# Side-chain swaps in a minibinder against a Bacillota nucleotidyl transferase domain protein

The target is a polymerase nucleotidyl transferase domain-containing protein from Bacillota.

Target sequence: MDMSTKLDDLDNSIVYRIREYAEFFNRFKHVFLFGSILESNRVSNDIDVLVIYEEYSYKIMDDLGIFINELEKETGIIIDATVLSVEEEEETEFLERIKPRYLKLK

Starting binder sequence: QLEAFINARAKNGKFLLLVRSNKGIKAVRLGGKNSSSKEKFVKDLKKDYSKKEREEFVKKIKEKAKEKAKELSDEDRKELEKAVKELEKKILNN

Predicted starting complex, target first:
Amino acid sequence: MDMSTKLDDLDNSIVYRIREYAEFFNRFKHVFLFGSILESNRVSNDIDVLVIYEEYSYKIMDDLGIFINELEKETGIIIDATVLSVEEEEETEFLERIKPRYLKLK
Amino acid sequence: QLEAFINARAKNGKFLLLVRSNKGIKAVRLGGKNSSSKEKFVKDLKKDYSKKEREEFVKKIKEKAKEKAKELSDEDRKELEKAVKELEKKILNN
């Protein structure tokens, strides 16, 4: 059985579909995938997403809601979103702590 | 310092609670099946906030849920109320 080929095809499809939602990322500075979706590529209970934004505004909350709901609709998988300002990510070093297990989408 | 926002119902989830704090914004699915993210959120609240502070936050969640309920059908309103009550139990239990 060629498990790596099937995993790559499925993983590419899910990641590719998420990339097609890039227009919903317009107010976000960066968006990353991380966690188990990158390791197994077969079965994930959640999709871990990191969103980084520059300036807080009420529209960020609206955009987050749309973004999360559309991704869950497209993938059928719950989105576990972590959302930080640039300053908050720098202070916590969140990316450094999950390195190298993340994939930049924006 | 904790702020809550409740967003539109997702097709497979019930409602999305967005929580803003000085540590960022966290998204929690209300209702539906349990998830590791919901359990971690509750655990972090208990770690970072006293029971009195968590009771005050639950009041804010209930206030936002009442505001959201005005836009909902009777069926969705009942589901939101049930989901908020379930979350309240998790947040206030030791």
């Amino acid at each position: 059985m060629d498990m790596s080929t099937k995993l790559d095809d499925l993983d590419n499809s899910i990641v590719y579909r998420i990339r097609e939602y890039a227009e919903f990322f317009n107010r976000f500075k960066h968006v990353f995938l991380f966690g188990s979706i990158l390791e197994s590529n077969r079965v994930s209970n959640d999709i871990d997403v990191l969103v980084i934004y520059e300036e807080y505004s009420y529209k960020i909350m609206d955009d987050l809601g749309i973004f999360i709901n559309e991704l869950e609709k497209e993938t059928g998988i719950i989105i576990d979103a972590t959302v930080l300002s640039v300053e908050e990510e720098e202070e916590t070093e969140f990316l450094e702590r999950i390195k190298p297990r993340y994939l930049k989408l924006k | 310092q904790l702020e809550a926002f409740i967003n539109a119902r997702a097709k497979n989830g019930k409602f999305l609670l967005l929580v803003r704090s000085n540590k960022g914004i966290k998204a929690v699915r209300l209702g539906g099946k349990n998830s590791s993210s919901k359990e971690k959120f509750v655990k972090d609240l208990k770690k970072d906030y006293s029971k009195k502070e968590r009771e005050e936050f639950v009041k804010k969640i209930k206030e936002k849920a009442k505001e959201k309920a005005k836009e909902l059908s009777d069926e969705d309103r009942k589901e939101l109320e049930k989901a908020v009550k379930e979350l309240e139990k998790k947040i206030l239990n030791n």

Every structure and every effect on binding described here is computed, not measured.

## The second and third strands

The first variant carries R20W, in the binder's second strand, where the arginine rests against the target's Y56. This mutant looks like a large step backward in predicted binding. The model finds no reliable placement for it, so new contacts cannot be read. A rigid indole may fit poorly where a flexible, charged chain lay.

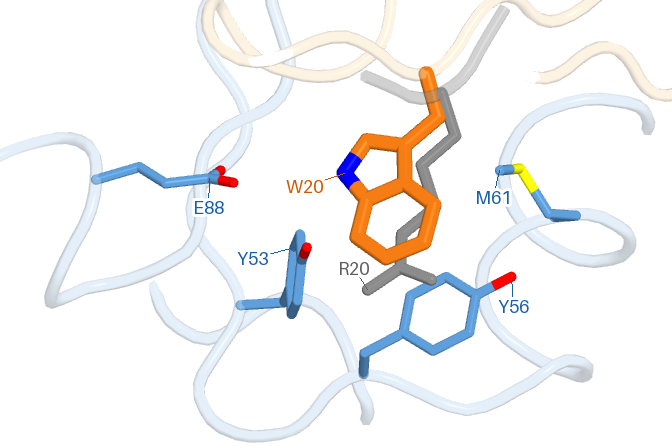
Close-up of R20W near the target's Y53, Y56, M61 and E88, with the old side chain gray, the new one orange and target residues blue. Here and below, any dashes link polar atoms that lie close in one sampled model; the text counts only contacts that most of the models share.

The next variant pairs A8V with I25V. The binder's A8, in a loop, hydrogen-bonds through its backbone to the target's N69. I25, in the third strand, packs against the target's Y53, Y56, M61, L64 and V83, and pairs backbones with V83. The variant is predicted to bind far worse than the parent, with no dependable docking. A shorter valine may underfill the hydrophobic site at 25, although the swaps are not separated.

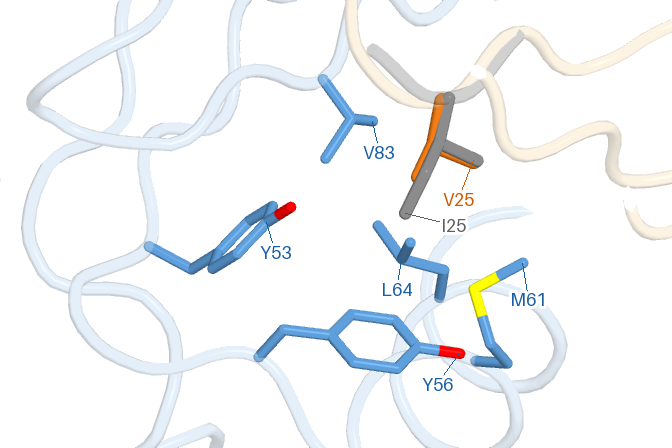
I25V beside the target's Y53, Y56, M61, L64 and V83.

A27L and R29Y both alter the third strand. A27 grazes the target's I68 and A81, while R29 hydrogen-bonds to the target's N69 and forms a salt bridge with E72. With these swaps, predicted binding gets worse. L27 now packs on I68 and A81, and Y29 lies against the target's I78 and hydrogen-bonds to the backbone of I79. The binder's R9 takes over the bridge to E72. These gains may not repay the loss of R29's polar bonds, but either swap could be responsible.

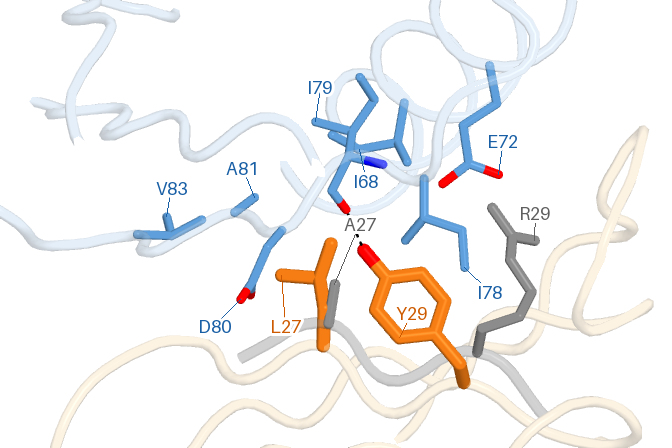
A27L and R29Y with the target's I68, E72, I78, I79 and A81.

R20L puts a branched hydrocarbon in place of the arginine lying on the target's Y56. In the prediction, this mutant is a major setback, and its position on the target is uncertain. Since leucine and tryptophan both fare badly, hydrophobicity alone seems insufficient here, and arginine's reach or charge may matter.

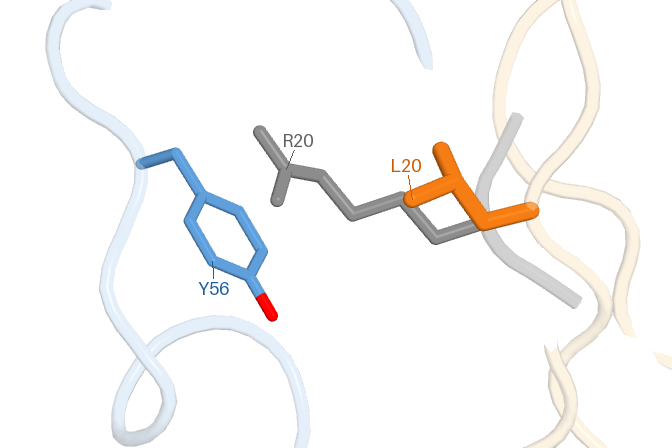
R20L next to the target's Y56.

## The first loop and the surrounding sheet

A8T changes the loop residue whose backbone bonds to the target's N69. The variant is predicted to bind about as well as the parent, which is retained. T8 only brushes N69, and the hydrogen bond is gone, suggesting that this bond contributes little.

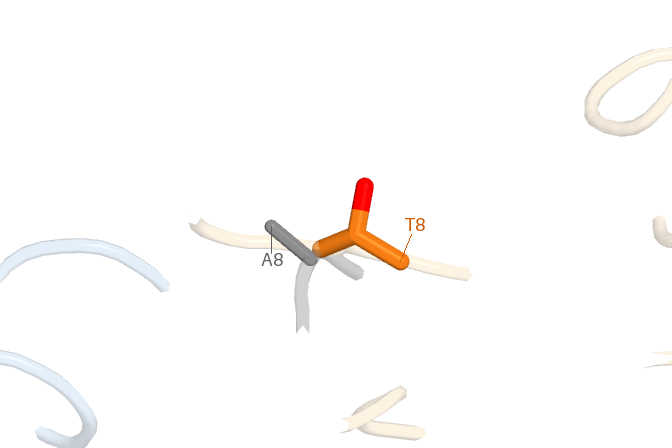
A8T, with no target residue near enough to be drawn.

L16V and I25V shorten two hydrophobic side chains: L16, which packs on the target's I68 from the second strand, and I25, which sits among the target's Y53, Y56, M61, L64 and V83. Here, computed binding gets much worse, and no well-defined complex emerges. I25V is common to two poor variants, which casts suspicion on it without clearing L16V.

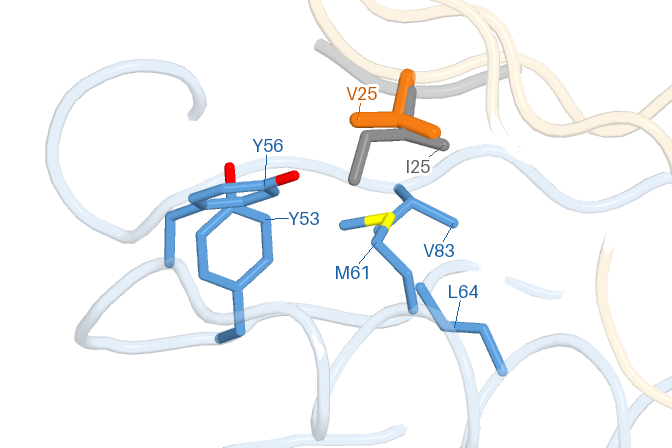
I25V among the target's Y53, Y56, M61, L64 and V83.

L18Y comes with S21A. The binder's L18 packs on the target's M61 from the second strand, and S21, in the following loop, just reaches the target's E88. This mutant looks far weaker than the parent in the model, which cannot place it with confidence. Tyrosine might crowd the target helix bearing M61, though the lost serine hydroxyl could also count.

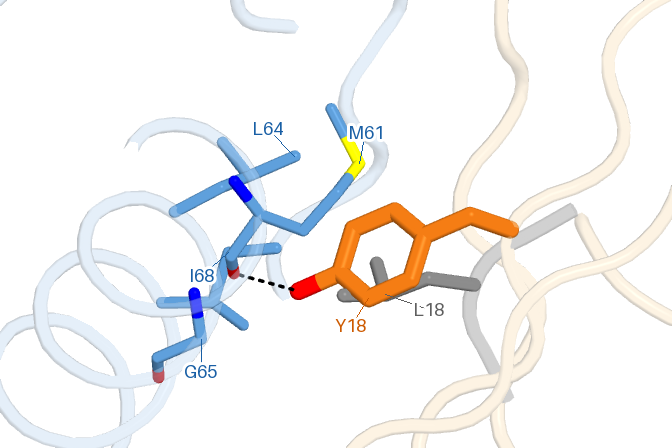
L18Y facing the target's M61, L64, G65 and I68.

F5K is combined with R20L. F5, in the first strand, lies against the target's Y58 and M61, and R20 against Y56. The variant is expected to bind much more poorly, and it has no settled arrangement on the target. Lysine is an unlikely substitute for an aromatic ring on a hydrophobic patch, but R20L does as badly alone, so the cost of F5K is unknown.

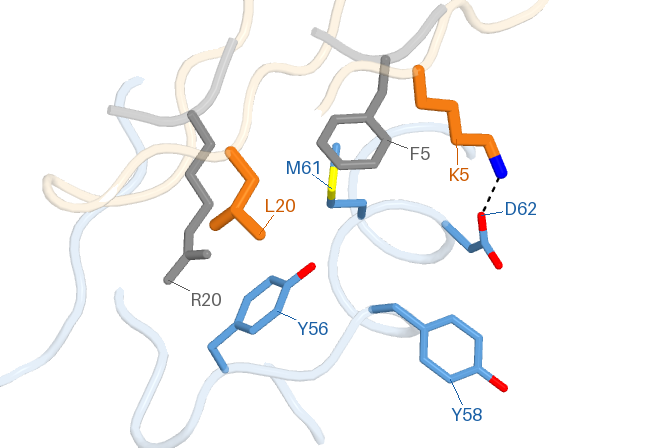
F5K and R20L with the target's Y56, Y58, M61 and D62.

Another variant joins R20L, at the contact with the target's Y56, to N22D, at a loop residue in faint contact with the target's E88. For this pair, predicted binding falls sharply and the docking is unresolved. Aspartate could repel E88, but R20L is enough to account for the result.

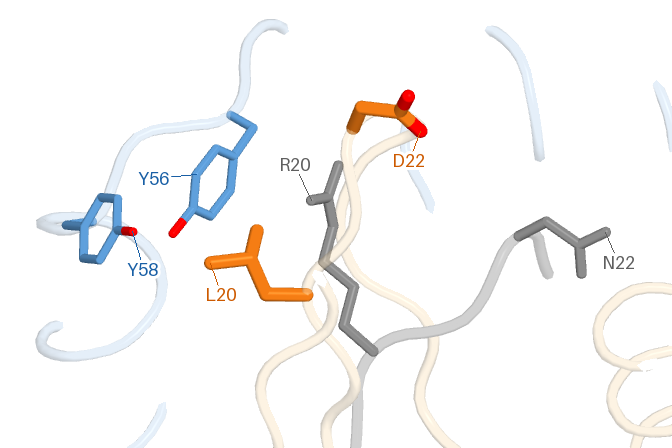
R20L and N22D near the target's Y56 and Y58.

## The third strand and its flanks

G24L and A27M add bulk at two small residues. G24, in the loop before the third strand, skims the target's V83, L84 and E88, and A27 skims I68 and A81. The mutant looks like a steep decline in modelled binding, with no trustworthy complex. Either larger side chain might hold the strand away from the target, and leucine may also resist a backbone shape open to glycine.

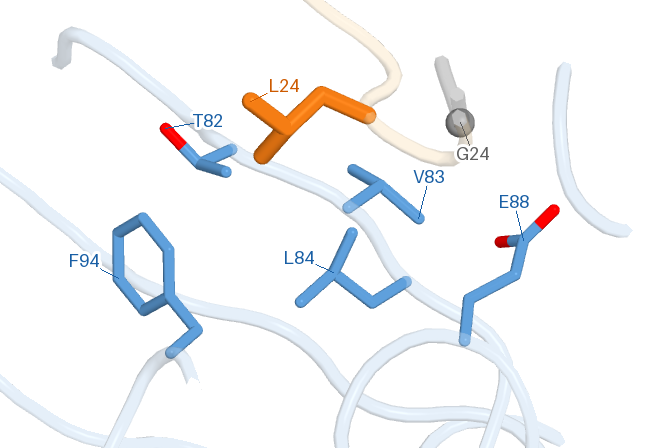
G24L beside the target's T82, V83, L84, E88 and F94.

I25T places a hydroxyl where isoleucine meets the target's Y53, Y56, M61, L64 and V83. The variant is predicted to bind far worse, and the model cannot settle on its placement. This swap isolates position 25. Together with the valine variants, it suggests that the site needs isoleucine's full nonpolar volume, since all three residues share a branched, strand-friendly shape.

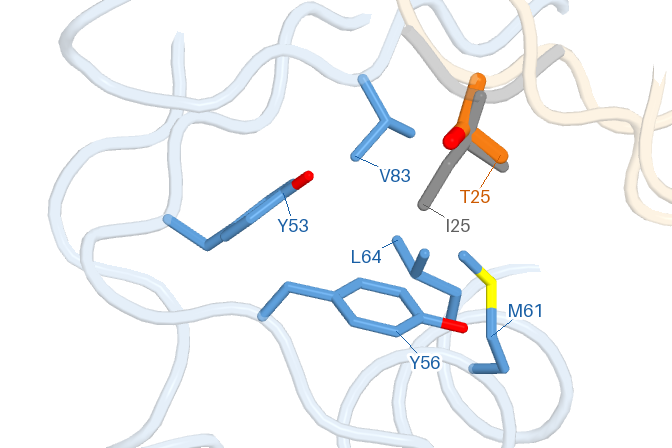
I25T with the target's Y53, Y56, M61, L64 and V83.

A8V and R29P alter the two residues that hydrogen-bond to the target's N69, with R29 also bridging to E72. When both are swapped, predicted binding gets worse. Neither V8 nor P29 keeps a stable contact with the target. Proline removes the charge and is ill-suited to a strand, making it the likelier cause, given that position 8 tolerates threonine. Valine's share remains untested.

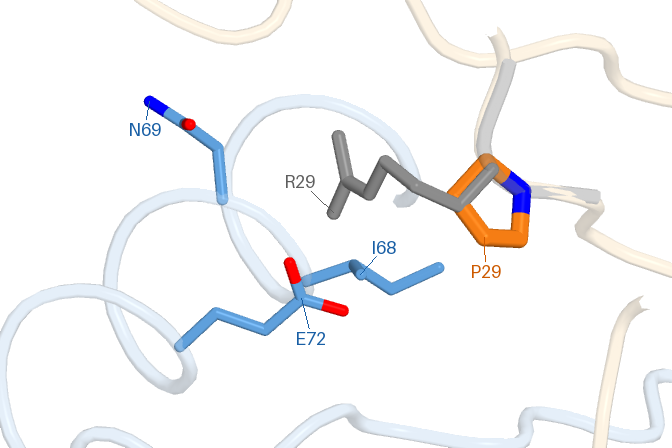
R29P opposite the target's I68, N69 and E72.

R20M accompanies K26R. R20 rests on the target's Y56, and K26, in the third strand, hydrogen-bonds to the target's T82. Computationally, this mutant looks like a severe loss, with no convincing bound position. Methionine is long and flexible but uncharged, so the result fits a need for arginine at 20, although K26R may contribute.

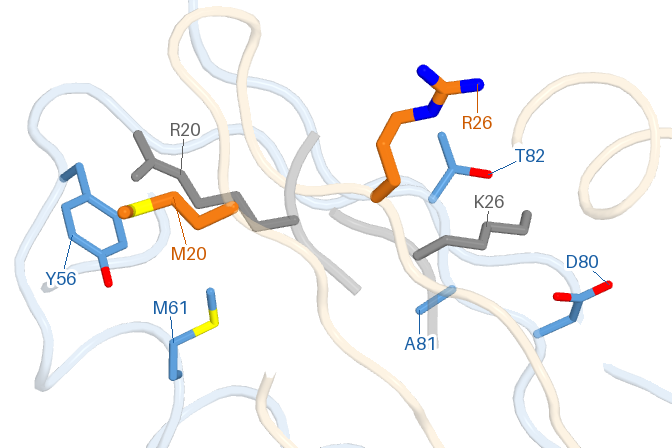
R20M and K26R with the target's Y56, M61, D80, A81 and T82.

A27S adds a hydroxyl to the alanine that lightly touches the target's I68 and A81. The variant is predicted to bind better and becomes the parent. S27 pairs backbones with A81 and makes a further hydrogen bond to that residue's backbone. The binder's K26 also gains a bond to the A81 backbone and packs on the target's T82. A small polar side chain probably lets the two strands close together while helping to join them, which leucine and methionine could not do in the same way.

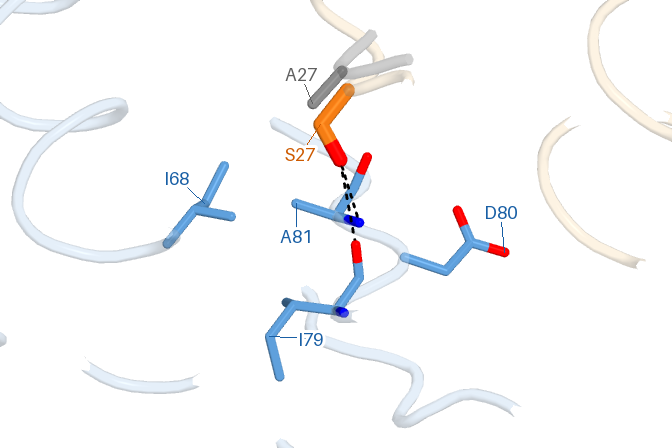
A27S beside the target's I68, I79, D80 and A81.

## The helices and the first loop

S36K and K68E are made on the A27S parent. S36, in the binder's first helix, hydrogen-bonds to the target's D46, while the binder's K68, in the second helix, has no lasting target contact. With this pair, predicted binding gets better, and both swaps are carried forward. K36 only grazes the target's N45 and D46, and E68 stays out of the interface. The contacts do not explain the gain. Longer-range charge effects are possible, but neither swap can be credited alone.

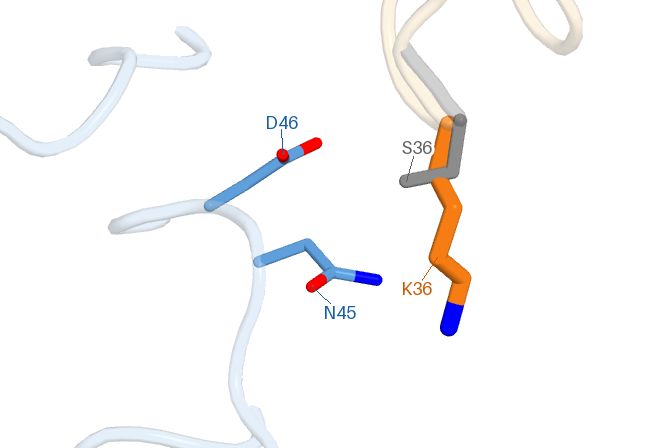
S36K near the target's N45 and D46.

R9S changes a loop residue that makes no persistent contact with the target. This mutant looks like a wash in predicted binding, and the parent is kept. S9 comes just within reach of the target's N69, while the binder's F5 loses its packing on the target's Y58. Both differences appear to matter little.

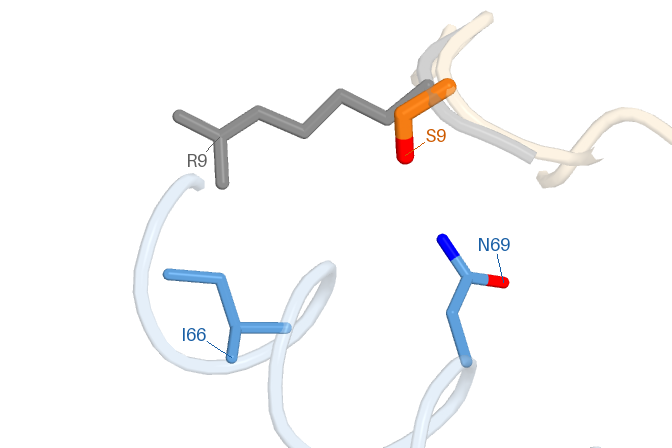
R9S near the target's I66 and N69.

## The resulting interface

The best design carries A27S, S36K and K68E. It is predicted to bind far better than the starting design, with a confidently modelled interface.

Final binder sequence: QLEAFINARAKNGKFLLLVRSNKGIKSVRLGGKNSKSKEKFVKDLKKDYSKKEREEFVKKIKEKAKEEAKELSDEDRKELEKAVKELEKKILNN

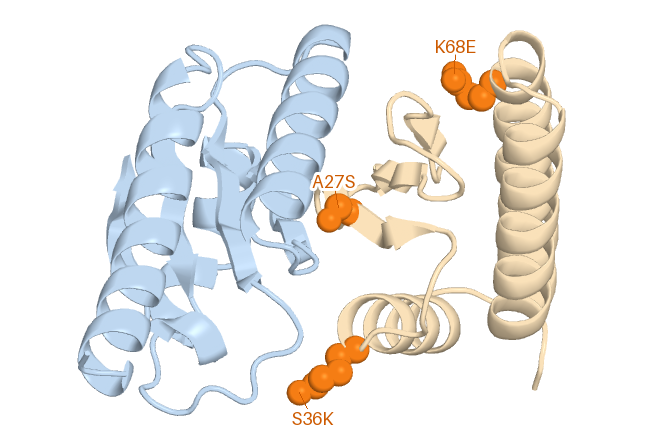
The whole final complex, with the target pale blue, the binder pale orange and side chains that differ from the start as orange spheres.

The predictions favor a binder that lays its third strand along the target's I79 to V83. Position 25 calls for isoleucine, which pairs backbones with V83 and packs against M61, L64 and V83. Position 27 is best served by serine, which bonds to the backbones of I79 and A81. Between them, the binder's K26 forms a salt bridge with the target's D80 and a hydrogen bond with T82. The binder's S37 adds contacts with the target's D46 and D80.

Nonpolar side chains cover the adjoining target helix, with the binder's F5 on Y58 and M61, L18 on M61 and L16 on I68, although none was swapped alone. Arginine is favored at 20, lying on the target's Y56 and M61, and probably at 29, where it engages the target's N69 and E72. Loop positions 8 and 9 tolerate threonine and serine, respectively, and K36 and E68 are supported only as a pair.

The predictions argue most firmly against hydrophobic replacements for R20 and a smaller, polar residue at 25. Less certainly, because the swaps came in pairs, they discourage valine at 25, bulk at 24 or 27, and loss of the arginine at 29.